Target, a histidine kinase from Pontibacter (possibly a single domain of it): MELARLDFQQLRIKHFAFKSKVRSVLHGGNYDKGYFQSNNPVTQWFVSTGNVTYSNDTELEQLRRLHREFSYLADKVVEAYRSDLFDQAQIGFEKLIEISEMFLSRLSDLELKYS

Starting binder, a 123-residue nanobody: QVQLVESGGGLVQAGGSLRLSCAASESTFSIYYMGWFRQAPGPEREFVATIRWGSDETYYRNSVKGRFTISRDNAKNTVYLQMNNMKPEDTAVYYCAAGADDDRGLFFDYDYWGQGTQVTVSS

Predicted structure:
Amino acid sequence: MELARLDFQQLRIKHFAFKSKVRSVLHGGNYDKGYFQSNNPVTQWFVSTGNVTYSNDTELEQLRRLHREFSYLADKVVEAYRSDLFDQAQIGFEKLIEISEMFLSRLSDLELKYS
Amino acid sequence: QVQLVESGGGLVQAGGSLRLSCAASESTFSIYYMGWFRQAPGPEREFVATIRWGSDETYYRNSVKGRFTISRDNAKNTVYLQMNNMKPEDTAVYYCAAGADDDRGLFFDYDYWGQGTQVTVSS
Repeated sequence: MELARLDFQQLRIKHFAFKSKVRSVLHGGNYDKGYFQSNNPVTQWFVSTGNVTYSNDTELEQLRRLHREFSYLADKVVEAYRSDLFDQAQIGFEKLIEISEMFLSRLSDLELKYS
Repeated sequence: QVQLVESGGGLVQAGGSLRLSCAASESTFSIYYMGWFRQAPGPEREFVATIRWGSDETYYRNSVKGRFTISRDNAKNTVYLQMNNMKPEDTAVYYCAAGADDDRGLFFDYDYWGQGTQVTVSS
């Protein structure tokens, strides 16, 4: 199961990087529109590795759904911040952290399943 | 269209239990999620729990996980929220919601909403 461990470790790293980019924007960091909308590395992981290697795994499908919701909210949070709606952006970011915890918990369950 | 009717709200003491029900119209075949949101005095409704229609996939807000259980009865087109070990911070208007969009209907963009039922937890 060494290949599966590496696959899910890569997913974990990409998810953390995505969350960190949202936090960075909320503190005045660069806004990379492509990253937040179409070129998200987590989305690309699901389209390639997830769809090819783990296509029939229902627990992975739950993880993909959590990522879709996370990505949708991340876009709304960044949009609110860039429109000077700072309180709304902060409230949205707190919700984003809750979804991230759900994602990471389910990802840990998947890592155990393939260990 | 889908119509949602909540019931089961009321007053309960801290540590107590309450069960909410939400009955949906016969038009539920296009629904992907049914769940519960709540609104205390403040700016926004917050997600509480949802169940993916036709499966046992459930999702919970972290602060209620282990205390609240969402379930469904397909024959009655009904979802339930069993709320145990209730706390004063659970006081809110609880709304049943149903989502017709598989891609966006887990936590956001629910299409149909009930009128809400008051839940009050006294200390």

The site is helical, with the target's nonpolar L66, L73, I99 and M102 lying among Y72 and charged residues such as R65, R68, E69, E98 and R106. The binder meets it with CDR2, CDR3 and some framework residues. Numbering is sequential along each chain. All structures and outcomes here are computed, and only experiments could confirm them. Each variant is compared with the baseline, the best design so far.

## Variant 1

Binder Y59 in CDR2 rests against target L66 and R106. What does Y59T do?

Result: The variant scores far below the baseline and has no reliable pose. Threonine is probably too short to cover the surface that the ring covers.

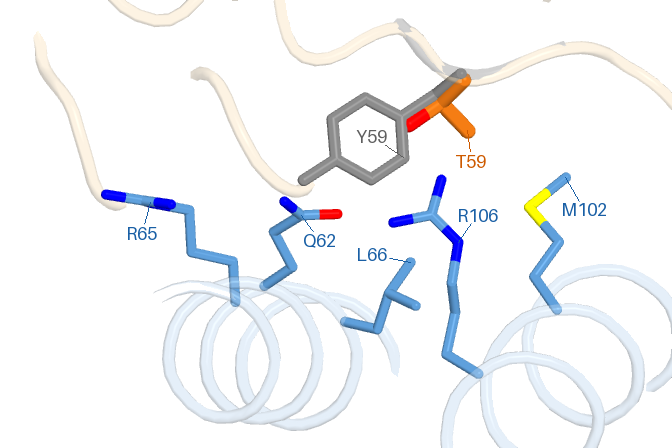
Y59T is overlaid on the baseline pose near target Q62, R65, L66, M102 and R106, with the old side chain gray, the new one orange and target residues blue. Each close-up shows one of several predicted models, with close polar atoms joined by dashes; the discussion ignores those that don't recur across predictions.

## Variant 2

Binder Y33 in CDR1 and D102 in CDR3 only graze target R65. How does Y33P+D102E fare?

Result: It is predicted to bind much more weakly, and its placement is uncertain. Proline may distort the CDR1 backbone, though the edits are not tested separately.

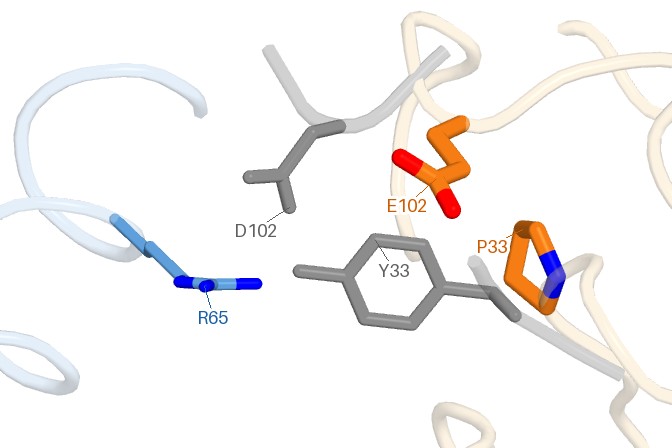
Y33P+D102E is shown with target R65.

## Variant 3

Y59E puts an acid where the binder's ring lies against target L66 and R106. What follows?

Result: This edit is expected to reduce affinity greatly, and no dependable complex emerges. Glutamate could in principle pair with arginine, but it is likely a poor partner for the nonpolar L66.

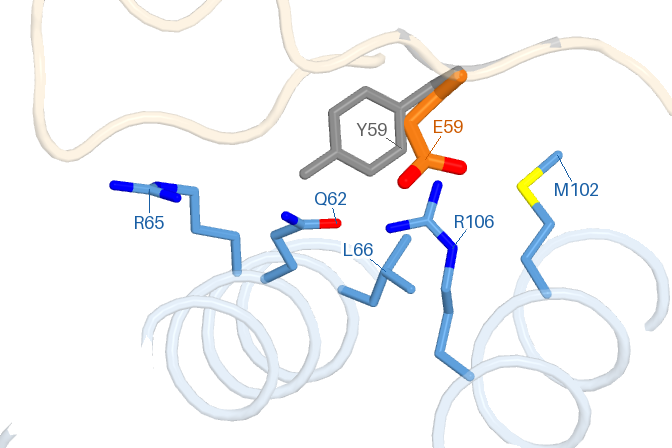
Y59E is overlaid on the baseline pose near target Q62, R65, L66, M102 and R106.

## Variant 4

Binder D56 in CDR2 and G99 in CDR3 have no lasting target contact, while G105 in CDR3 brushes target E69. What comes of D56G+G99S+G105F?

Result: It scores above the baseline, and all three edits carry forward. F105 lies against target R65 and L66, and its backbone hydrogen bonds to E69. Binder L106 gains target I99 and M102, F107 trades target L66 for L73, and both lose their backbone bonds to E69. Since G56 and S99 still make no consistent contact, the added ring is a plausible cause, but its share is not isolated.

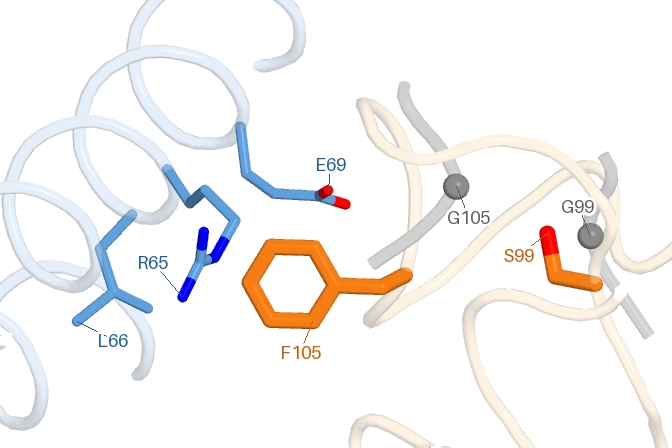
G99S+G105F is shown with target R65, L66 and E69.

## Variant 5

Binder F29 in CDR1 has no regular target partner, and D109 in CDR3 now only skims target Y72. How does F29S+D109P compare?

Result: The pair is expected to enhance affinity and joins the baseline. Neither new residue holds a target contact, but binder L106 and F107 regain their backbone bonds to target E69. F107 also picks up target E98 and leaves L73, while L106 leaves target I99. Proline may steady CDR3, although F29S could contribute too.

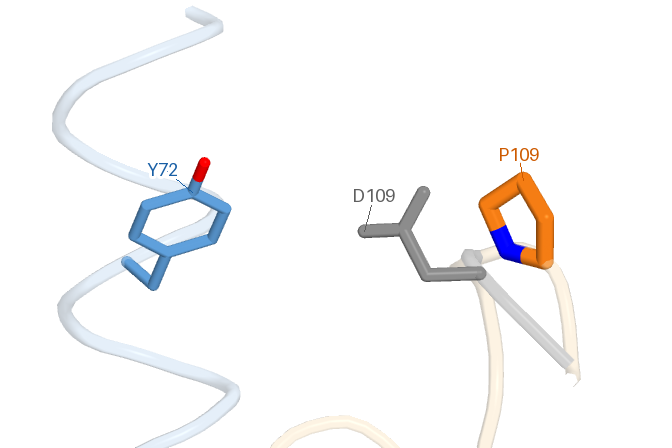
D109P is shown with target Y72.

## Variant 6

In CDR2, binder R52 presses against target R65 despite their like charges, and S55 has no stable contact. In CDR3, R104 leans on target Y72. What happens with R52N+S55T+R104F?

Result: Predicted binding is much weaker, with no trustworthy pose. Losing either arginine's packing could be responsible.

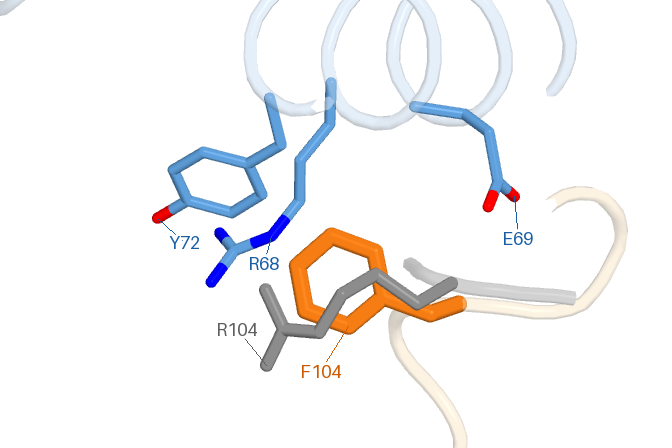
R104F is shown with target R68, E69 and Y72.

## Variant 7

S55E adds a negative charge at a binder CDR2 position with no persistent target contact. What is its effect?

Result: The variant is predicted to bind more tightly and becomes the baseline. E55 has no persistent contact either, though binder F108 now reaches target K76. The charge might offset the nearby arginines, but the contacts do not clearly explain the gain.

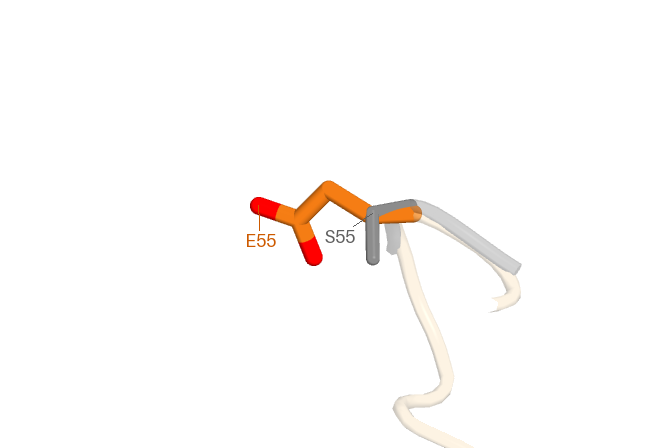
S55E is shown with no target residue near enough to draw.

## Variant 8

Binder Y59 covers target L66 and R106, now hydrogen bonding to the latter. In CDR3, F107 meets target K95, E98 and I99, with a backbone bond to E69, and F108 spans target E69, Y72, L73 and K76. Where does Y59R+F107Y+F108Y land?

Result: It scores far below the baseline and cannot be placed reliably. The new arginine may repel target R106, and the added hydroxyls may be costly to bury.

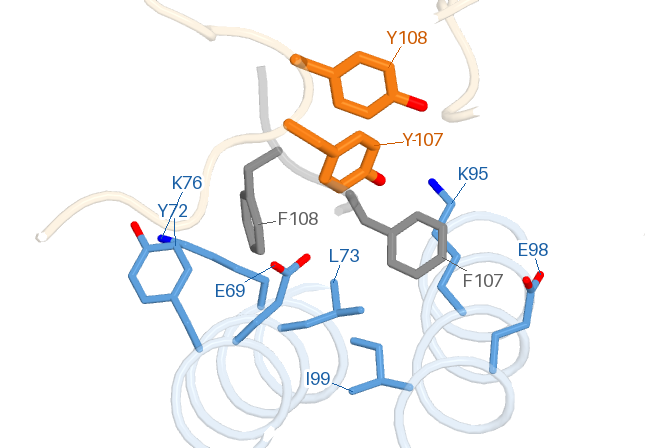
F107Y+F108Y is overlaid on the baseline pose near target E69, Y72, L73, K76, K95, E98 and I99.

## Variant 9

Binder Y33 now hydrogen bonds to target R65. Binder L106 sits against target E69 and M102, with a backbone bond to E69. What does Y33N+L106V change?

Result: A large drop in affinity is expected, and the pose is unresolved. Both side chains are shorter, so either may fail to reach its partners.

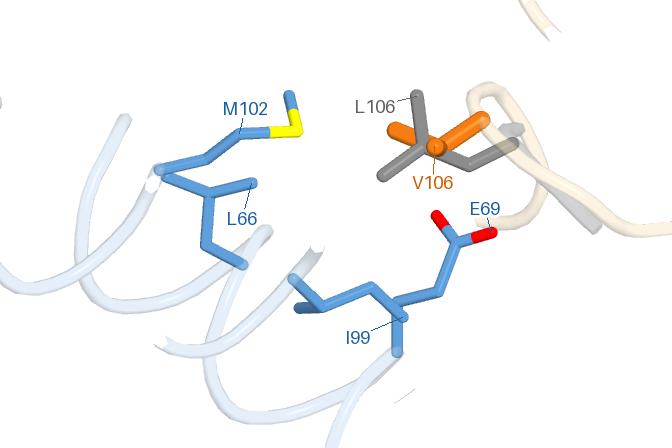
L106V is shown with target L66, E69, I99 and M102.

## Variant 10

Binder F105 lies across target R65 and L66 and bonds to E69 through its backbone. How does F105L fare?

Result: It is predicted to bind far more weakly. Leucine keeps the R65 contact and the backbone bond but loses L66, and binder Y33 loses its hydrogen bond to R65. Nonpolar character alone seems insufficient here, probably because spanning both target residues takes the ring's reach.

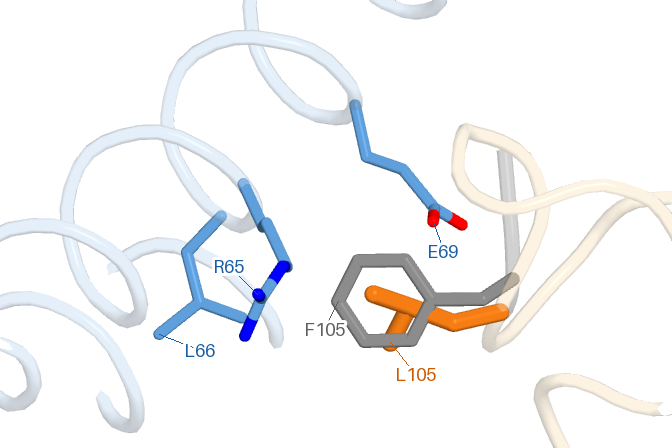
F105L is shown with target R65, L66 and E69.

## Variant 11

Binder R52 touches target R65, bringing positive charges close together. What does R52N do alone?

Result: The edit is expected to reduce affinity sharply. N52 hardly reaches R65. Binder E55 gains a salt bridge to R65, but Y33 loses its bond there, and binder R61 loses its packing against target E98. The long arginine's packing apparently outweighs any repulsion. This edit could also account for variant 6.

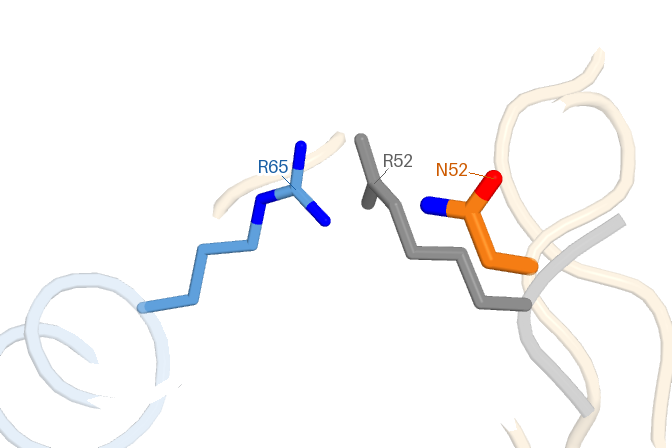
R52N is shown with target R65.

## Variant 12

Binder Y59 contacts target L66 and R106, binder D102 grazes target R65, and binder F105 engages target R65, L66 and E69. What follows from Y59F+D102I+F105I?

Result: The variant scores far below the baseline, without a credible pose. F59 lacks the hydroxyl that can bond to R106, and isoleucine at 105 may share leucine's limited reach. The loss cannot be assigned to one edit.

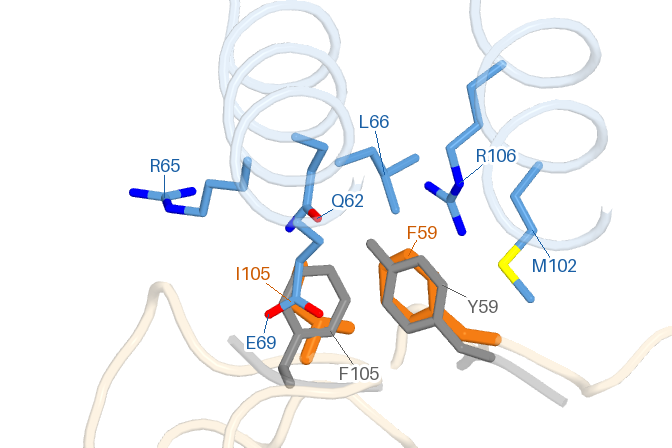
Y59F+F105I is shown with target Q62, R65, L66, E69, M102 and R106.

## Variant 13

Binder R52 lies against target R65, and binder L106 against target E69 and M102. R52D+L106R gives each position a charge opposite to its charged neighbor. How does it compare?

Result: Much weaker binding is predicted, and no clear pose forms. Complementary charges probably cannot replace the packing at stake, since aspartate is short and arginine puts a charge beside the nonpolar M102.

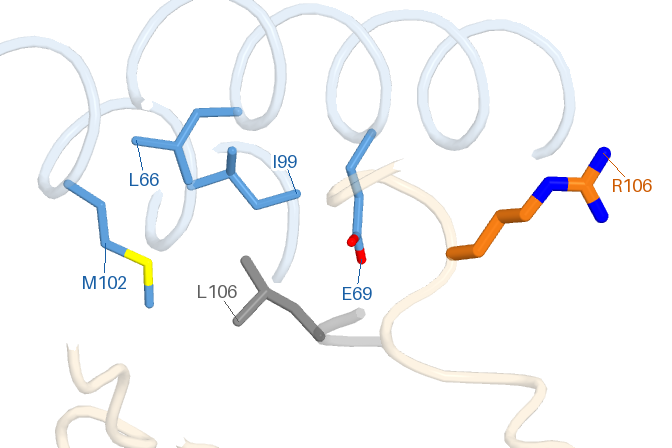
Binder L106R is overlaid on the baseline pose near target L66, E69, I99 and M102.

## Variant 14

Binder E57 in CDR2 touches and hydrogen bonds to target Q62, while binder F108 covers target E69, Y72, L73 and K76. What comes of E57K+F108G?

Result: The pair is expected to reduce affinity greatly and leaves the binder's position uncertain. Glycine removes the ring and may loosen CDR3, while the charge reversal may disrupt the bond to Q62.

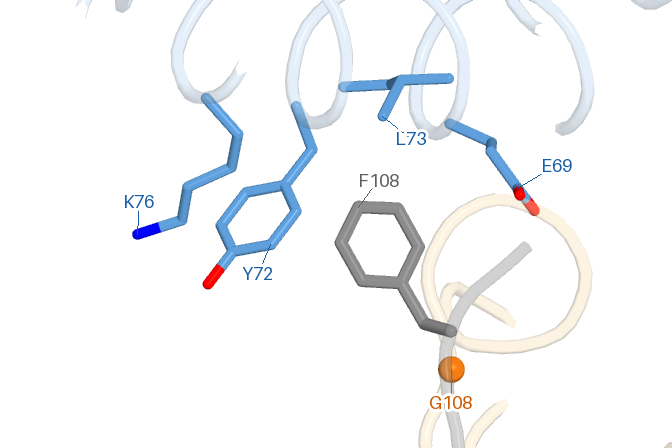
F108G is overlaid on the baseline pose near target E69, Y72, L73 and K76.

## Variant 15

Binder R52 meets target R65, D103 in CDR3 forms a salt bridge with target R68, and F108 reaches target E69, Y72, L73 and K76. What does R52W+D103W+F108L do?

Result: It scores far below the baseline. W52 still touches R65, and W103 rests on R68 and Y72, while binder D102 takes over the salt bridge. L108 loses K76, and binder R104 no longer packs against Y72. The bulky W103 may displace R104, though any of the edits could be costly.

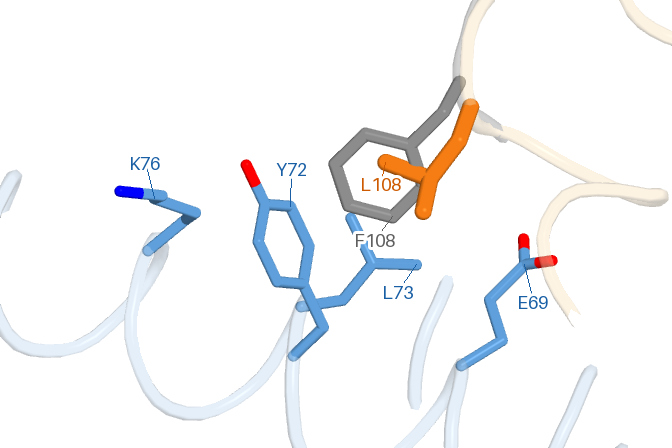
F108L is shown with target E69, Y72, L73 and K76.

## Variant 16

Binder Y59 engages target L66 and R106, binder R104 touches and hydrogen bonds to target Y72, and binder F107 contacts target E69, K95, E98 and I99. Where does Y59M+R104M+F107W land?

Result: It is predicted to bind much more weakly, with no settled pose. The methionines give up hydrogen bonding groups, and tryptophan may be too large for its space, but these effects cannot be separated.

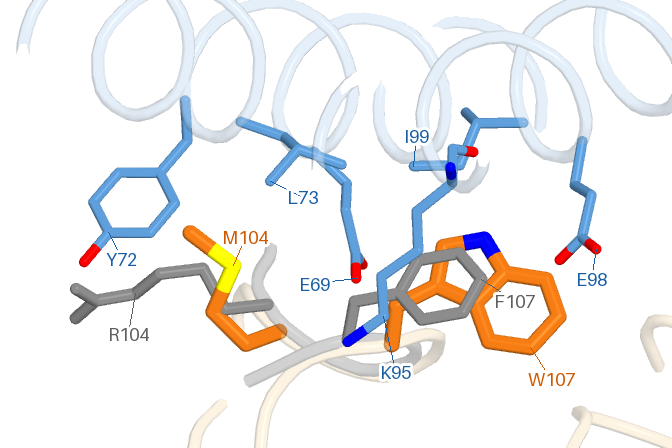
R104M+F107W is shown with target E69, Y72, L73, K95, E98 and I99.

## What the predictions favor

The best design is variant 7, carrying F29S+S55E+D56G+G99S+G105F+D109P. It scores far above the start, and its modelled interface is moderately confident.

Final sequence: QVQLVESGGGLVQAGGSLRLSCAASESTSSIYYMGWFRQAPGPEREFVATIRWGEGETYYRNSVKGRFTISRDNAKNTVYLQMNNMKPEDTAVYYCAASADDDRFLFFPYDYWGQGTQVTVSS

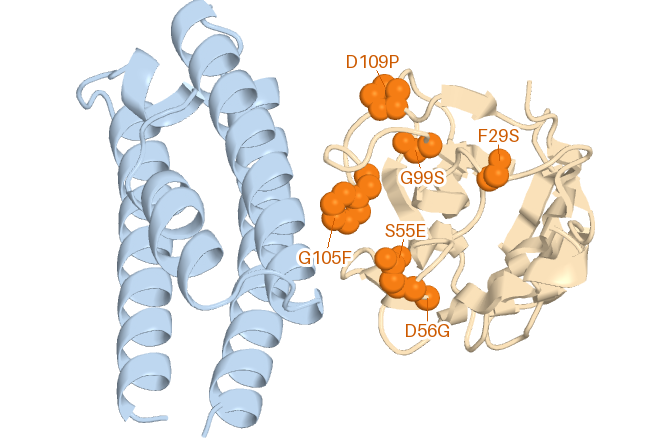
The final complex is shown with the target pale blue, the binder pale orange and side chains that differ from the start as orange spheres.

The predictions favor a nonpolar CDR3 stretch of F105, L106, F107 and F108. Its side chains cover target L66, L73, I99 and M102, while the backbone from 105 to 107 hydrogen bonds to target E69. Single edits support phenylalanine over leucine at binder position 105, tyrosine over threonine or glutamate at 59, and arginine over asparagine at 52. They also favor glutamate over serine at 55, even without a direct contact. Evidence for the side chains at 106 to 108 comes only from combined edits.

Polar contacts surround this core in the model: binder Y33 with target R65, E57 with Q62, the T58 backbone with R106, R61 with E98, N62 with E98 and E101, D103 with R68, and R104 with Y72.

The predictions argue against shrinking the packing side chains, or trading them for charges simply because an opposite charge lies nearby. Combinations that enlarge F107 also fare poorly. Every retained edit falls where the previous baseline has little or no target contact, so the favored approach is to preserve the core and build at the lightly engaged positions around it.